# A helical minibinder against YybR

The surface covered by this binder lay on YybR, a putative HTH-type transcriptional regulator from Gammaproteobacteria. It ran from helices bearing arginine and lysine, across neighbouring strands, to a loop of valine and proline.

The target sequence: MSEKRFFPSNDDCPVRDVLTGLTSKWPMLILFALMDGEERFSGLQRRIEKISKRMLTVSLRDLERDGYITRTVYPEVPPRVEYALTEMGKEVVTPLVKLIRWAESRHDDIRDARGRYDEAKAK

The starting binder, 92 residues long: HLSPEEEIERKLKPAKDDFYDFLVYLFEEIDDVIEYQGGNQDDLRKLGKLYKKTFKLMVKRIAKILGGEGKKDEAIKLLKKMTKDVKSFFFQ

Predicted complex (target, then binder):
Amino acid sequence: MSEKRFFPSNDDCPVRDVLTGLTSKWPMLILFALMDGEERFSGLQRRIEKISKRMLTVSLRDLERDGYITRTVYPEVPPRVEYALTEMGKEVVTPLVKLIRWAESRHDDIRDARGRYDEAKAK
Amino acid sequence: HLSPEEEIERKLKPAKDDFYDFLVYLFEEIDDVIEYQGGNQDDLRKLGKLYKKTFKLMVKRIAKILGGEGKKDEAIKLLKKMTKDVKSFFFQ
């Protein structure tokens, strides 16, 4: 038998675990906002249109927990806190950008296919 | 050229950002003490002292921007509102 093509498992799949954490809207936008260097929480909220403070807080904790960003506390008064990409965070931006550019280029085709499918079903 | 009101708002924005970022940090640290350290009272007390120290410094900074000593009550009201707003994001 020929070797089976790559196919991610549904159960406890490492690929699904990684992709679920990265492909929702807010994690990707945070990673992109940090590409040019570290940022403060307030700076990220201004750069990421329509993100709520709650969503930014949750997303930053998830990204830090997964090792894509670091949080650095400078012992000033008040303490200054900045977020930056780790090396792994910098690495993952490249494939994410490629996926987004593909999605942008094919979106009209996907909508057209959807329309044809829906119209065929309505007959 | 900015109006006096616009110049005040221009100066307020960095101060509000500094305090806002501090509040997010503070409430994250409080949440961590509760979740991972069993609500250790010494650690919570240290965070409370840090808040009080920072609040007093920010009252002075904000009052100066607003026009001096006579504006302390306005600065206190602003900073208390910011604290309440950020706290609500962490502790519903």

Every structure here was computed, and every verdict on binding was drawn from those models without any measurement. Each round edited the incumbent, the best design so far, and its edits were carried forward only if the variant came out ahead.

## Around the target's Lys53

Round 1 paired Tyr20Lys with Phe89Asp, and computed binding went up. Tyr20 had rested against target Phe41 and Lys53, whereas the new lysine met Ser42 and Lys53 and hydrogen-bonded to Gln45. Asp89 gave up a backbone hydrogen bond to target Arg54 but formed a salt bridge with target Lys53 and a hydrogen bond to its backbone. That charge pairing plausibly helped, though neither edit was tested alone. Both entered the incumbent.

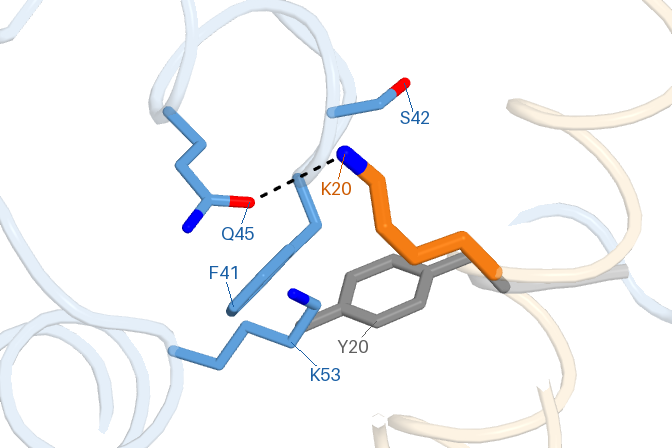
Tyr20Lys beside target Phe41, Ser42, Gln45 and Lys53, with the old side chain gray, the new one orange and target residues blue. Dashes in these pictures mark polar contacts in a single prediction; only those that persist from model to model count as bonds in the text.

In round 2, Phe90Leu came out ahead in the prediction and was kept. The phenylalanine had leaned on target Thr57, while leucine settled against target Lys53 and made a backbone hydrogen bond to Arg54. The smaller side chain may have let the binder's third helix sit more comfortably.

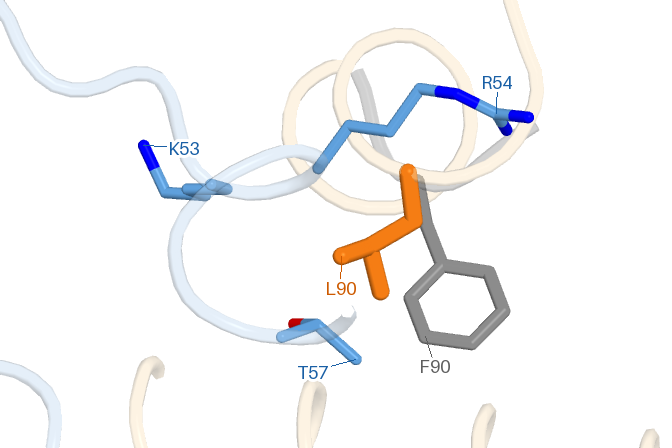
Phe90Leu with target Lys53, Arg54 and Thr57.

Round 3 combined Lys53Val and Leu90Tyr, and computed binding went down. The binder's own Lys53 had lain against target Val77, which valine hardly reached. Tyr90 left target Lys53 for Thr57, echoing the earlier phenylalanine. Either shift could have been costly.

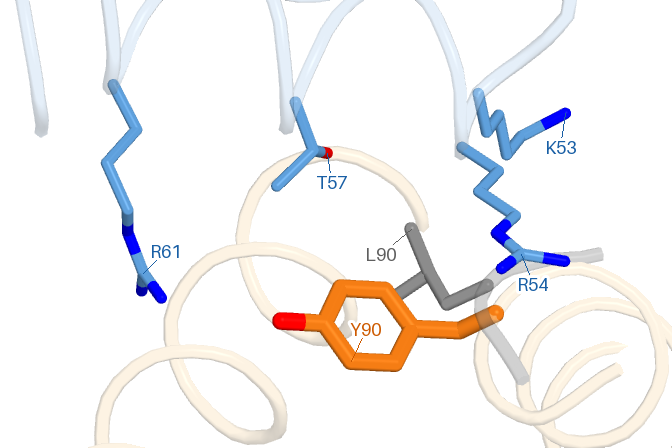
Leu90Tyr with target Lys53, Arg54, Thr57 and Arg61.

## The proline loop and nearby strands

With Lys53His and Thr54Leu, round 4 came out behind in the prediction. Histidine made no lasting contact. Leu54 reached target Val77 as well as Pro78, but binder Leu50 and Leu57 lost their hold on that loop, suggesting that the added bulk displaced its neighbours.

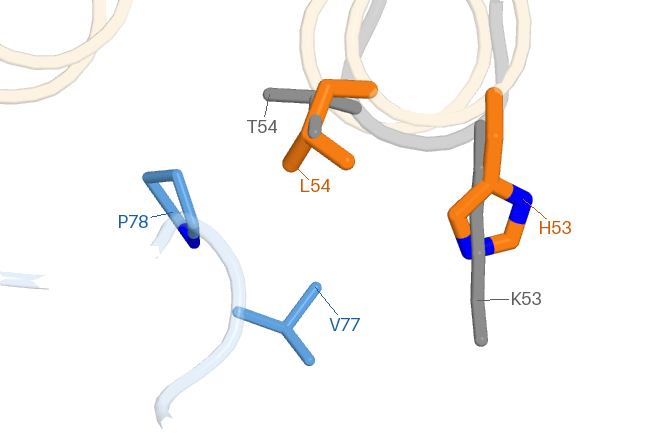
Thr54Leu and Lys53His with target Val77 and Pro78.

Asp17Asn and Tyr25Trp lowered computed binding in round 5. The neutral asparagine stayed against target Ser42 but lost the salt bridge to Arg46. Tryptophan retained tyrosine's contacts with target Val73, Pro79 and Val81 while losing Arg71, so the larger ring gained no new partner.

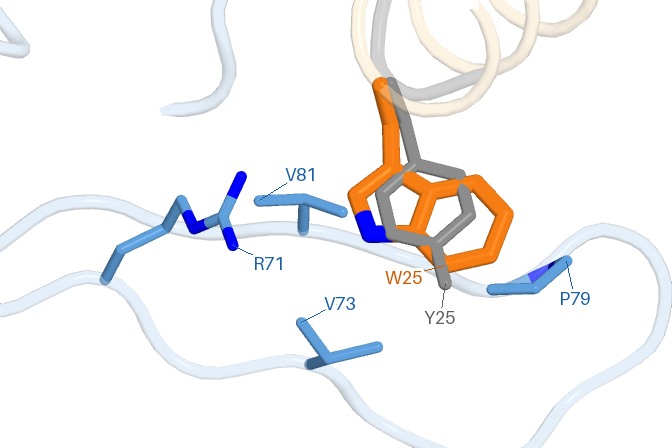
Tyr25Trp with target Arg71, Val73, Pro79 and Val81.

## The helical face and the binder's outskirts

Round 6 tried Val86Ile, and computed binding held about level. Both side chains touched target Lys53, and the extra carbon apparently added little.

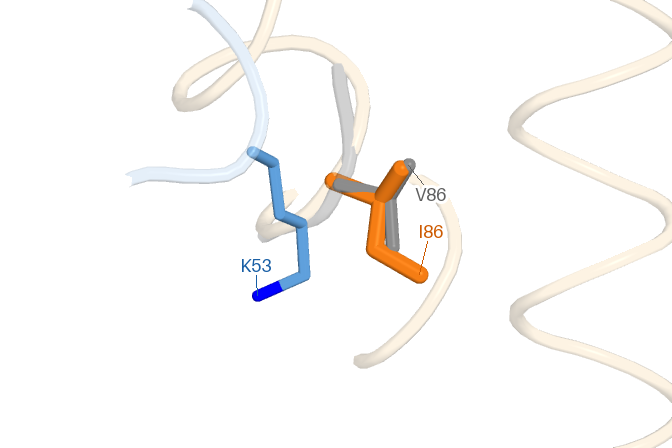
Val86Ile with target Lys53.

In round 7, Asp21Arg sent computed binding sharply down. The aspartate had nestled against target Arg40, Phe41 and Ser42, forming a salt bridge with the arginine and hydrogen bonds to the serine's side chain and backbone. The variant could not be placed reliably, so its contacts were unknown. A long, positive side chain presumably suited neither the space nor the charge.

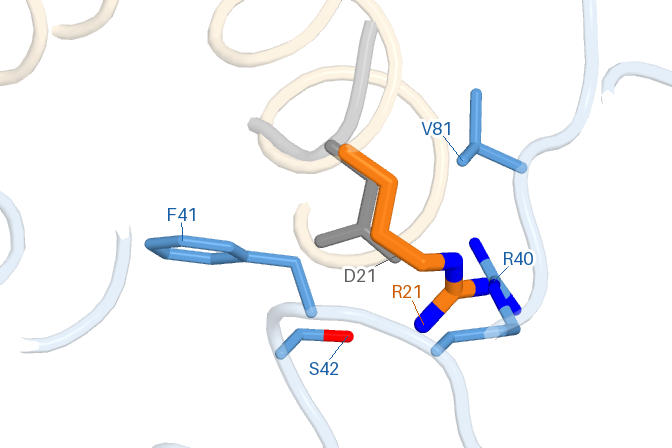
Asp21Arg, laid onto the earlier design's pose, with target Arg40, Phe41, Ser42 and Val81.

Lys71Glu and Lys87Arg left the prediction essentially unchanged in round 8. Neither binder position engaged the target steadily before or after, which probably explained why even a charge reversal was tolerated.

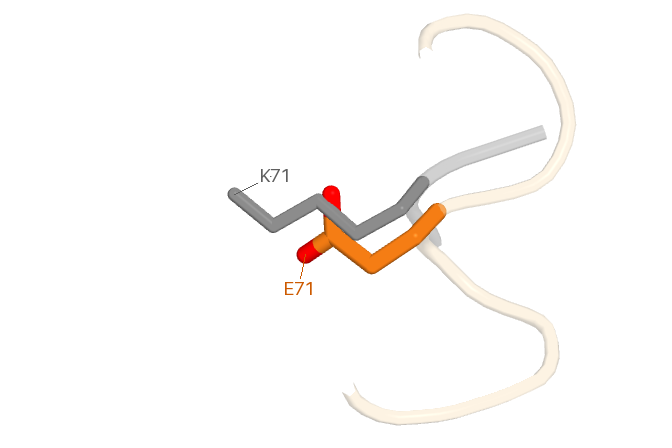
Lys71Glu, with no target residue close enough to draw.

## Along the binder's first helix and its tail

Round 9 brought Glu28Lys and Phe91Tyr, and the variant came out far behind in the prediction. Glu28 had touched target Thr57 and formed a salt bridge with Arg61. Lysine instead pressed a positive charge against target Arg71. Position 91 lost only a glancing contact with target Arg54, making the charge reversal the likelier cause.

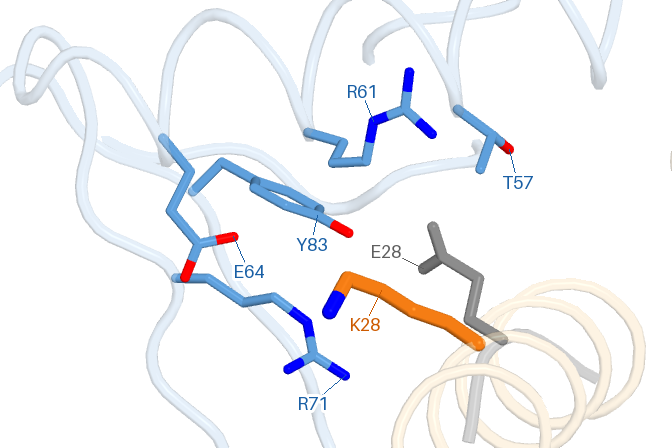
Glu28Lys with target Thr57, Arg61, Glu64, Arg71 and Tyr83.

Lys13Gln and Phe22Tyr, in round 10, roughly tied with the incumbent in the prediction. Glutamine removed a like charge beside target Arg46, but also most of the contact there, so the effects may have cancelled. Tyrosine covered target Pro78 and Pro79 as phenylalanine had.

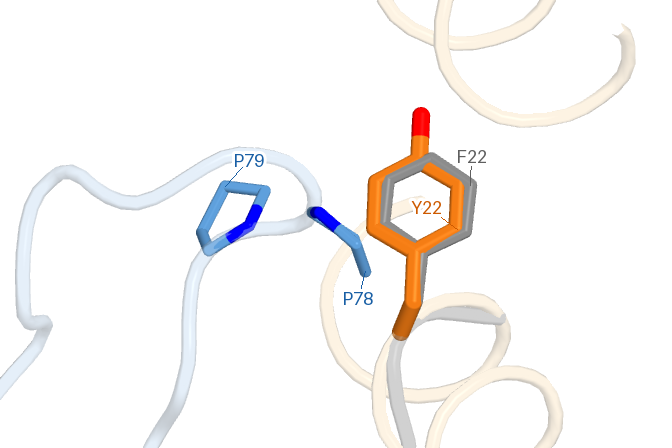
Phe22Tyr with target Pro78 and Pro79.

Round 11 joined Asp31Trp to Asp89Glu, with no real change in computed binding. Tryptophan only brushed target Arg61, like the aspartate before it, and Glu89 preserved the salt bridge to target Lys53.

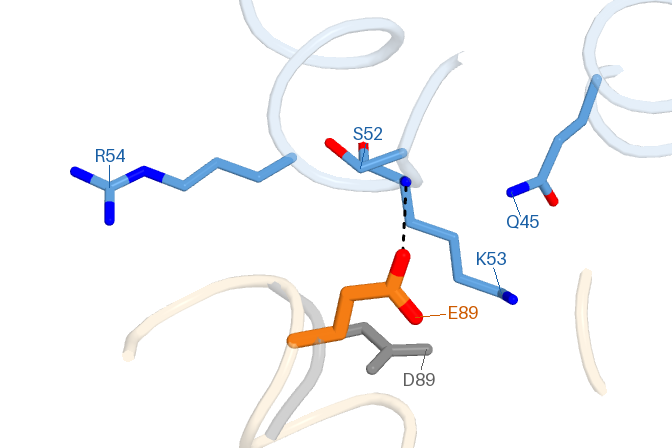
Asp89Glu with target Gln45, Ser52, Lys53 and Arg54.

After Asp21Ser and Asp31Tyr in round 12, computed binding fell steeply. The model offered no trustworthy arrangement of the complex. Since position 31 had just accepted a large ring, suspicion fell on the loss of binder Asp21. Serine was small and polar, but had no charge to offer target Arg40.

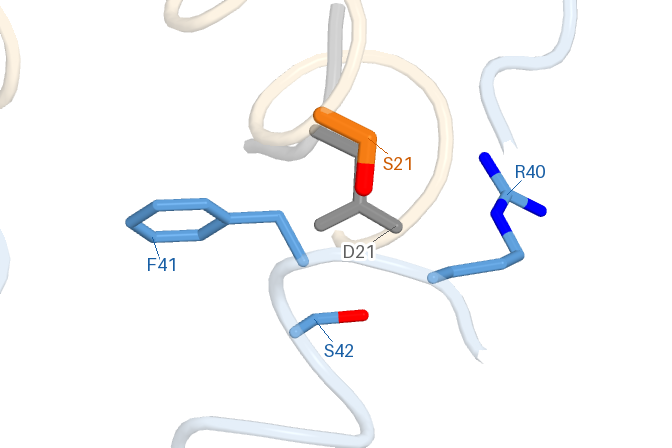
Asp21Ser with target Arg40, Phe41 and Ser42.

Round 13, Asp18Glu with Tyr25Met, came out behind in the prediction. Despite keeping the charge, glutamate lost the salt bridge to target Arg40, hinting that length mattered here. Methionine held target Pro79 and Val81 but, unlike tyrosine's broad ring, missed Arg71 and Val73. The pairing left each edit's share unresolved.

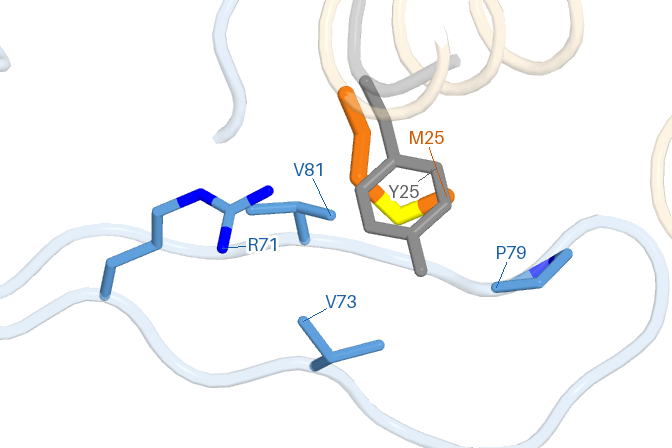
Tyr25Met with target Arg71, Val73, Pro79 and Val81.

Gln92Lys left computed binding about where it was in round 14. The binder's terminal glutamine had merely grazed target Arg54, and lysine found no stable partner, so there seemed little to lose.

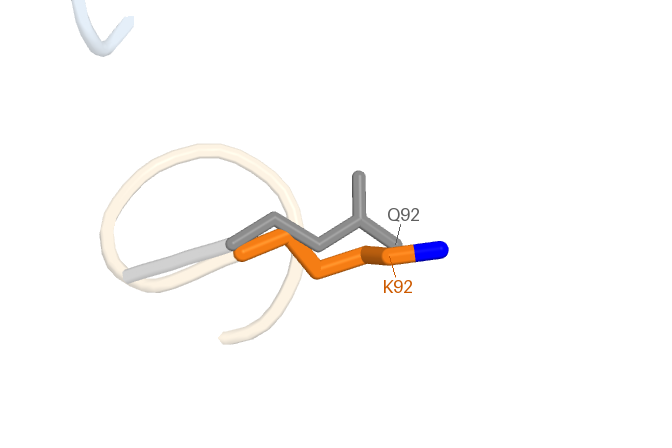
Gln92Lys, with no target residue near enough to show.

## From the target's Phe41 and Lys53 to its proline loop

Round 15 introduced Lys20Asn and Thr54Val, and computed binding rose, making this variant the incumbent. Lys20 had sat against the like-charged target Lys53, whereas asparagine only skimmed that residue, Phe41 and Ser42. Valine kept threonine's branched shape and its contact with target Pro78, with a methyl in place of the hydroxyl. Less repulsion, a better nonpolar match or both could have accounted for the gain.

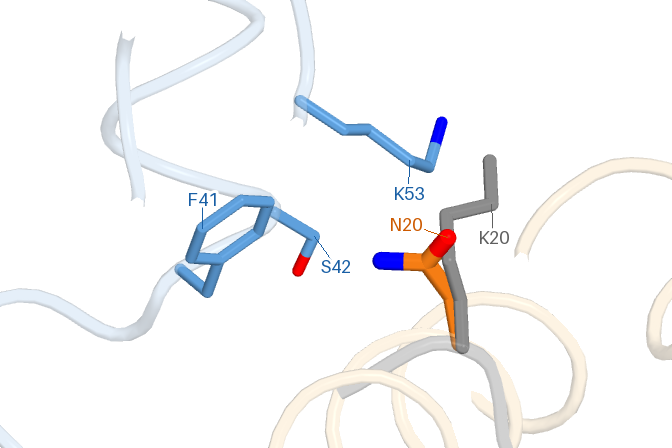
Lys20Asn with target Phe41, Ser42 and Lys53.

In round 16, Val24Ile and Leu50Ile finished about even with the incumbent in the prediction. Ile24 kept target Phe41 and added target Lys53, while position 50 let go of target Pro79. The gain may have offset the loss.

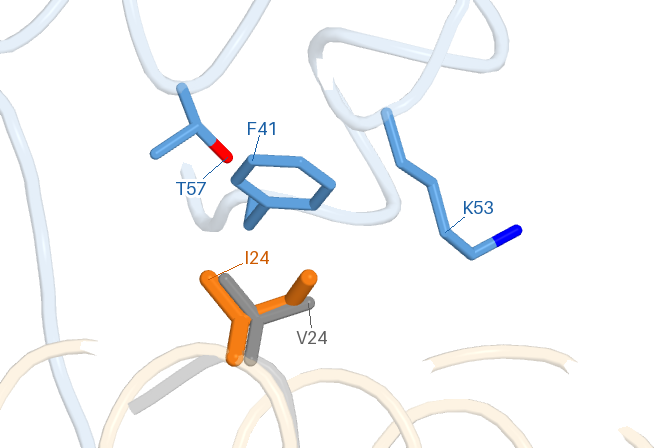
Val24Ile with target Phe41, Lys53 and Thr57.

Lys53Leu and Asp89Glu made no appreciable difference to computed binding in round 17. Leucine took over the binder lysine's contact with target Val77, suggesting that a carbon chain of enough reach sufficed. Glutamate again maintained the salt bridge to target Lys53.

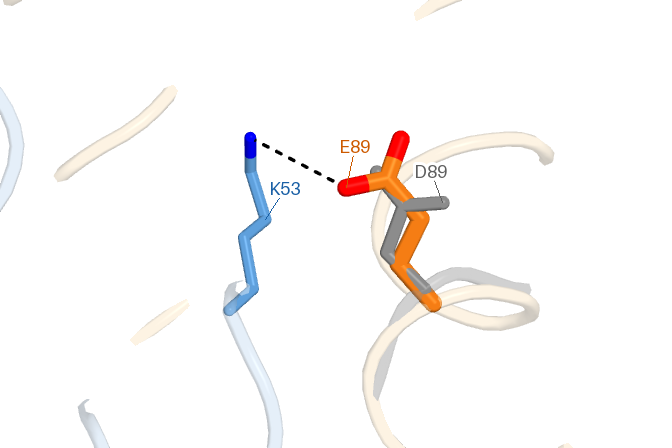
Asp89Glu with target Lys53.

Round 18 combined Phe22Leu with Leu90Phe, and computed binding dropped a long way. Leu22 kept target Pro78 but lost Pro79. Phe90 moved from target Lys53 back to Thr57, and binder Asp89 lost its salt bridge. This reversed the favorable edit of round 2, and removing the ring from the prolines may have deepened the fall.

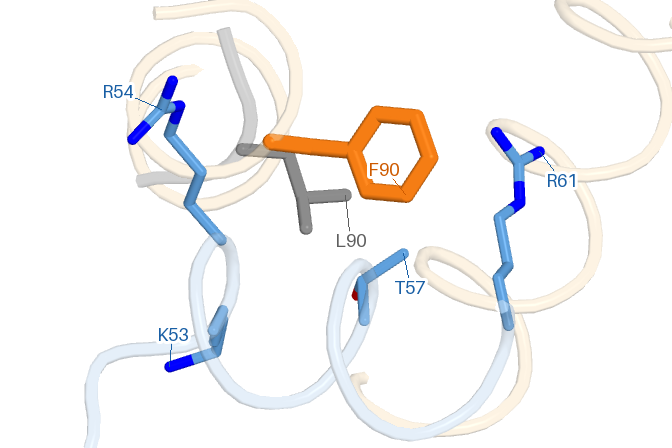
Leu90Phe with target Lys53, Arg54, Thr57 and Arg61.

## The whole interface

The best design overall was the incumbent from round 15. It differed from the start by Tyr20Asn, Thr54Val, Phe89Asp and Phe90Leu, and came out far ahead of it in the prediction, with a confidently modelled interface.

Its sequence: HLSPEEEIERKLKPAKDDFNDFLVYLFEEIDDVIEYQGGNQDDLRKLGKLYKKVFKLMVKRIAKILGGEGKKDEAIKLLKKMTKDVKSDLFQ

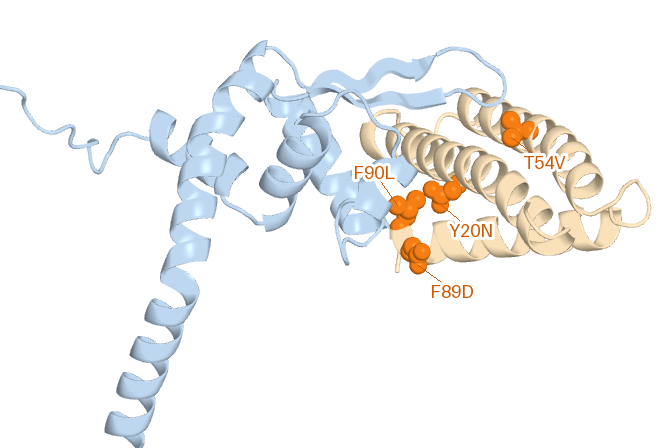
The final complex, with the target pale blue, the binder pale orange and side chains that differ from the start as orange spheres.

What did this target want from a binder? The predictions favored acidic side chains along the first helix, facing the target's arginines. The clearest case was binder Asp21, held by target Arg40 and Ser42. Binder Asp17, Asp18 and Glu28 also formed salt bridges, though the evidence for each came from paired edits. Beside these, the better designs had an aromatic ring at binder position 22 over the two prolines, and tyrosine at 25 across the adjoining valines.

On the binder's other helices, the predictions favored leucine at 90 and, less separably, an acid of either length at 89, both against target Lys53. The best design also had a compact valine at 54 and, back on the first helix, a neutral asparagine at 20. The changes to avoid, by these predictions, were replacing Asp21 and putting an aromatic ring at 90, and probably also placing a positive charge at 28, removing the ring at 22 or 25, or adding bulk at 54.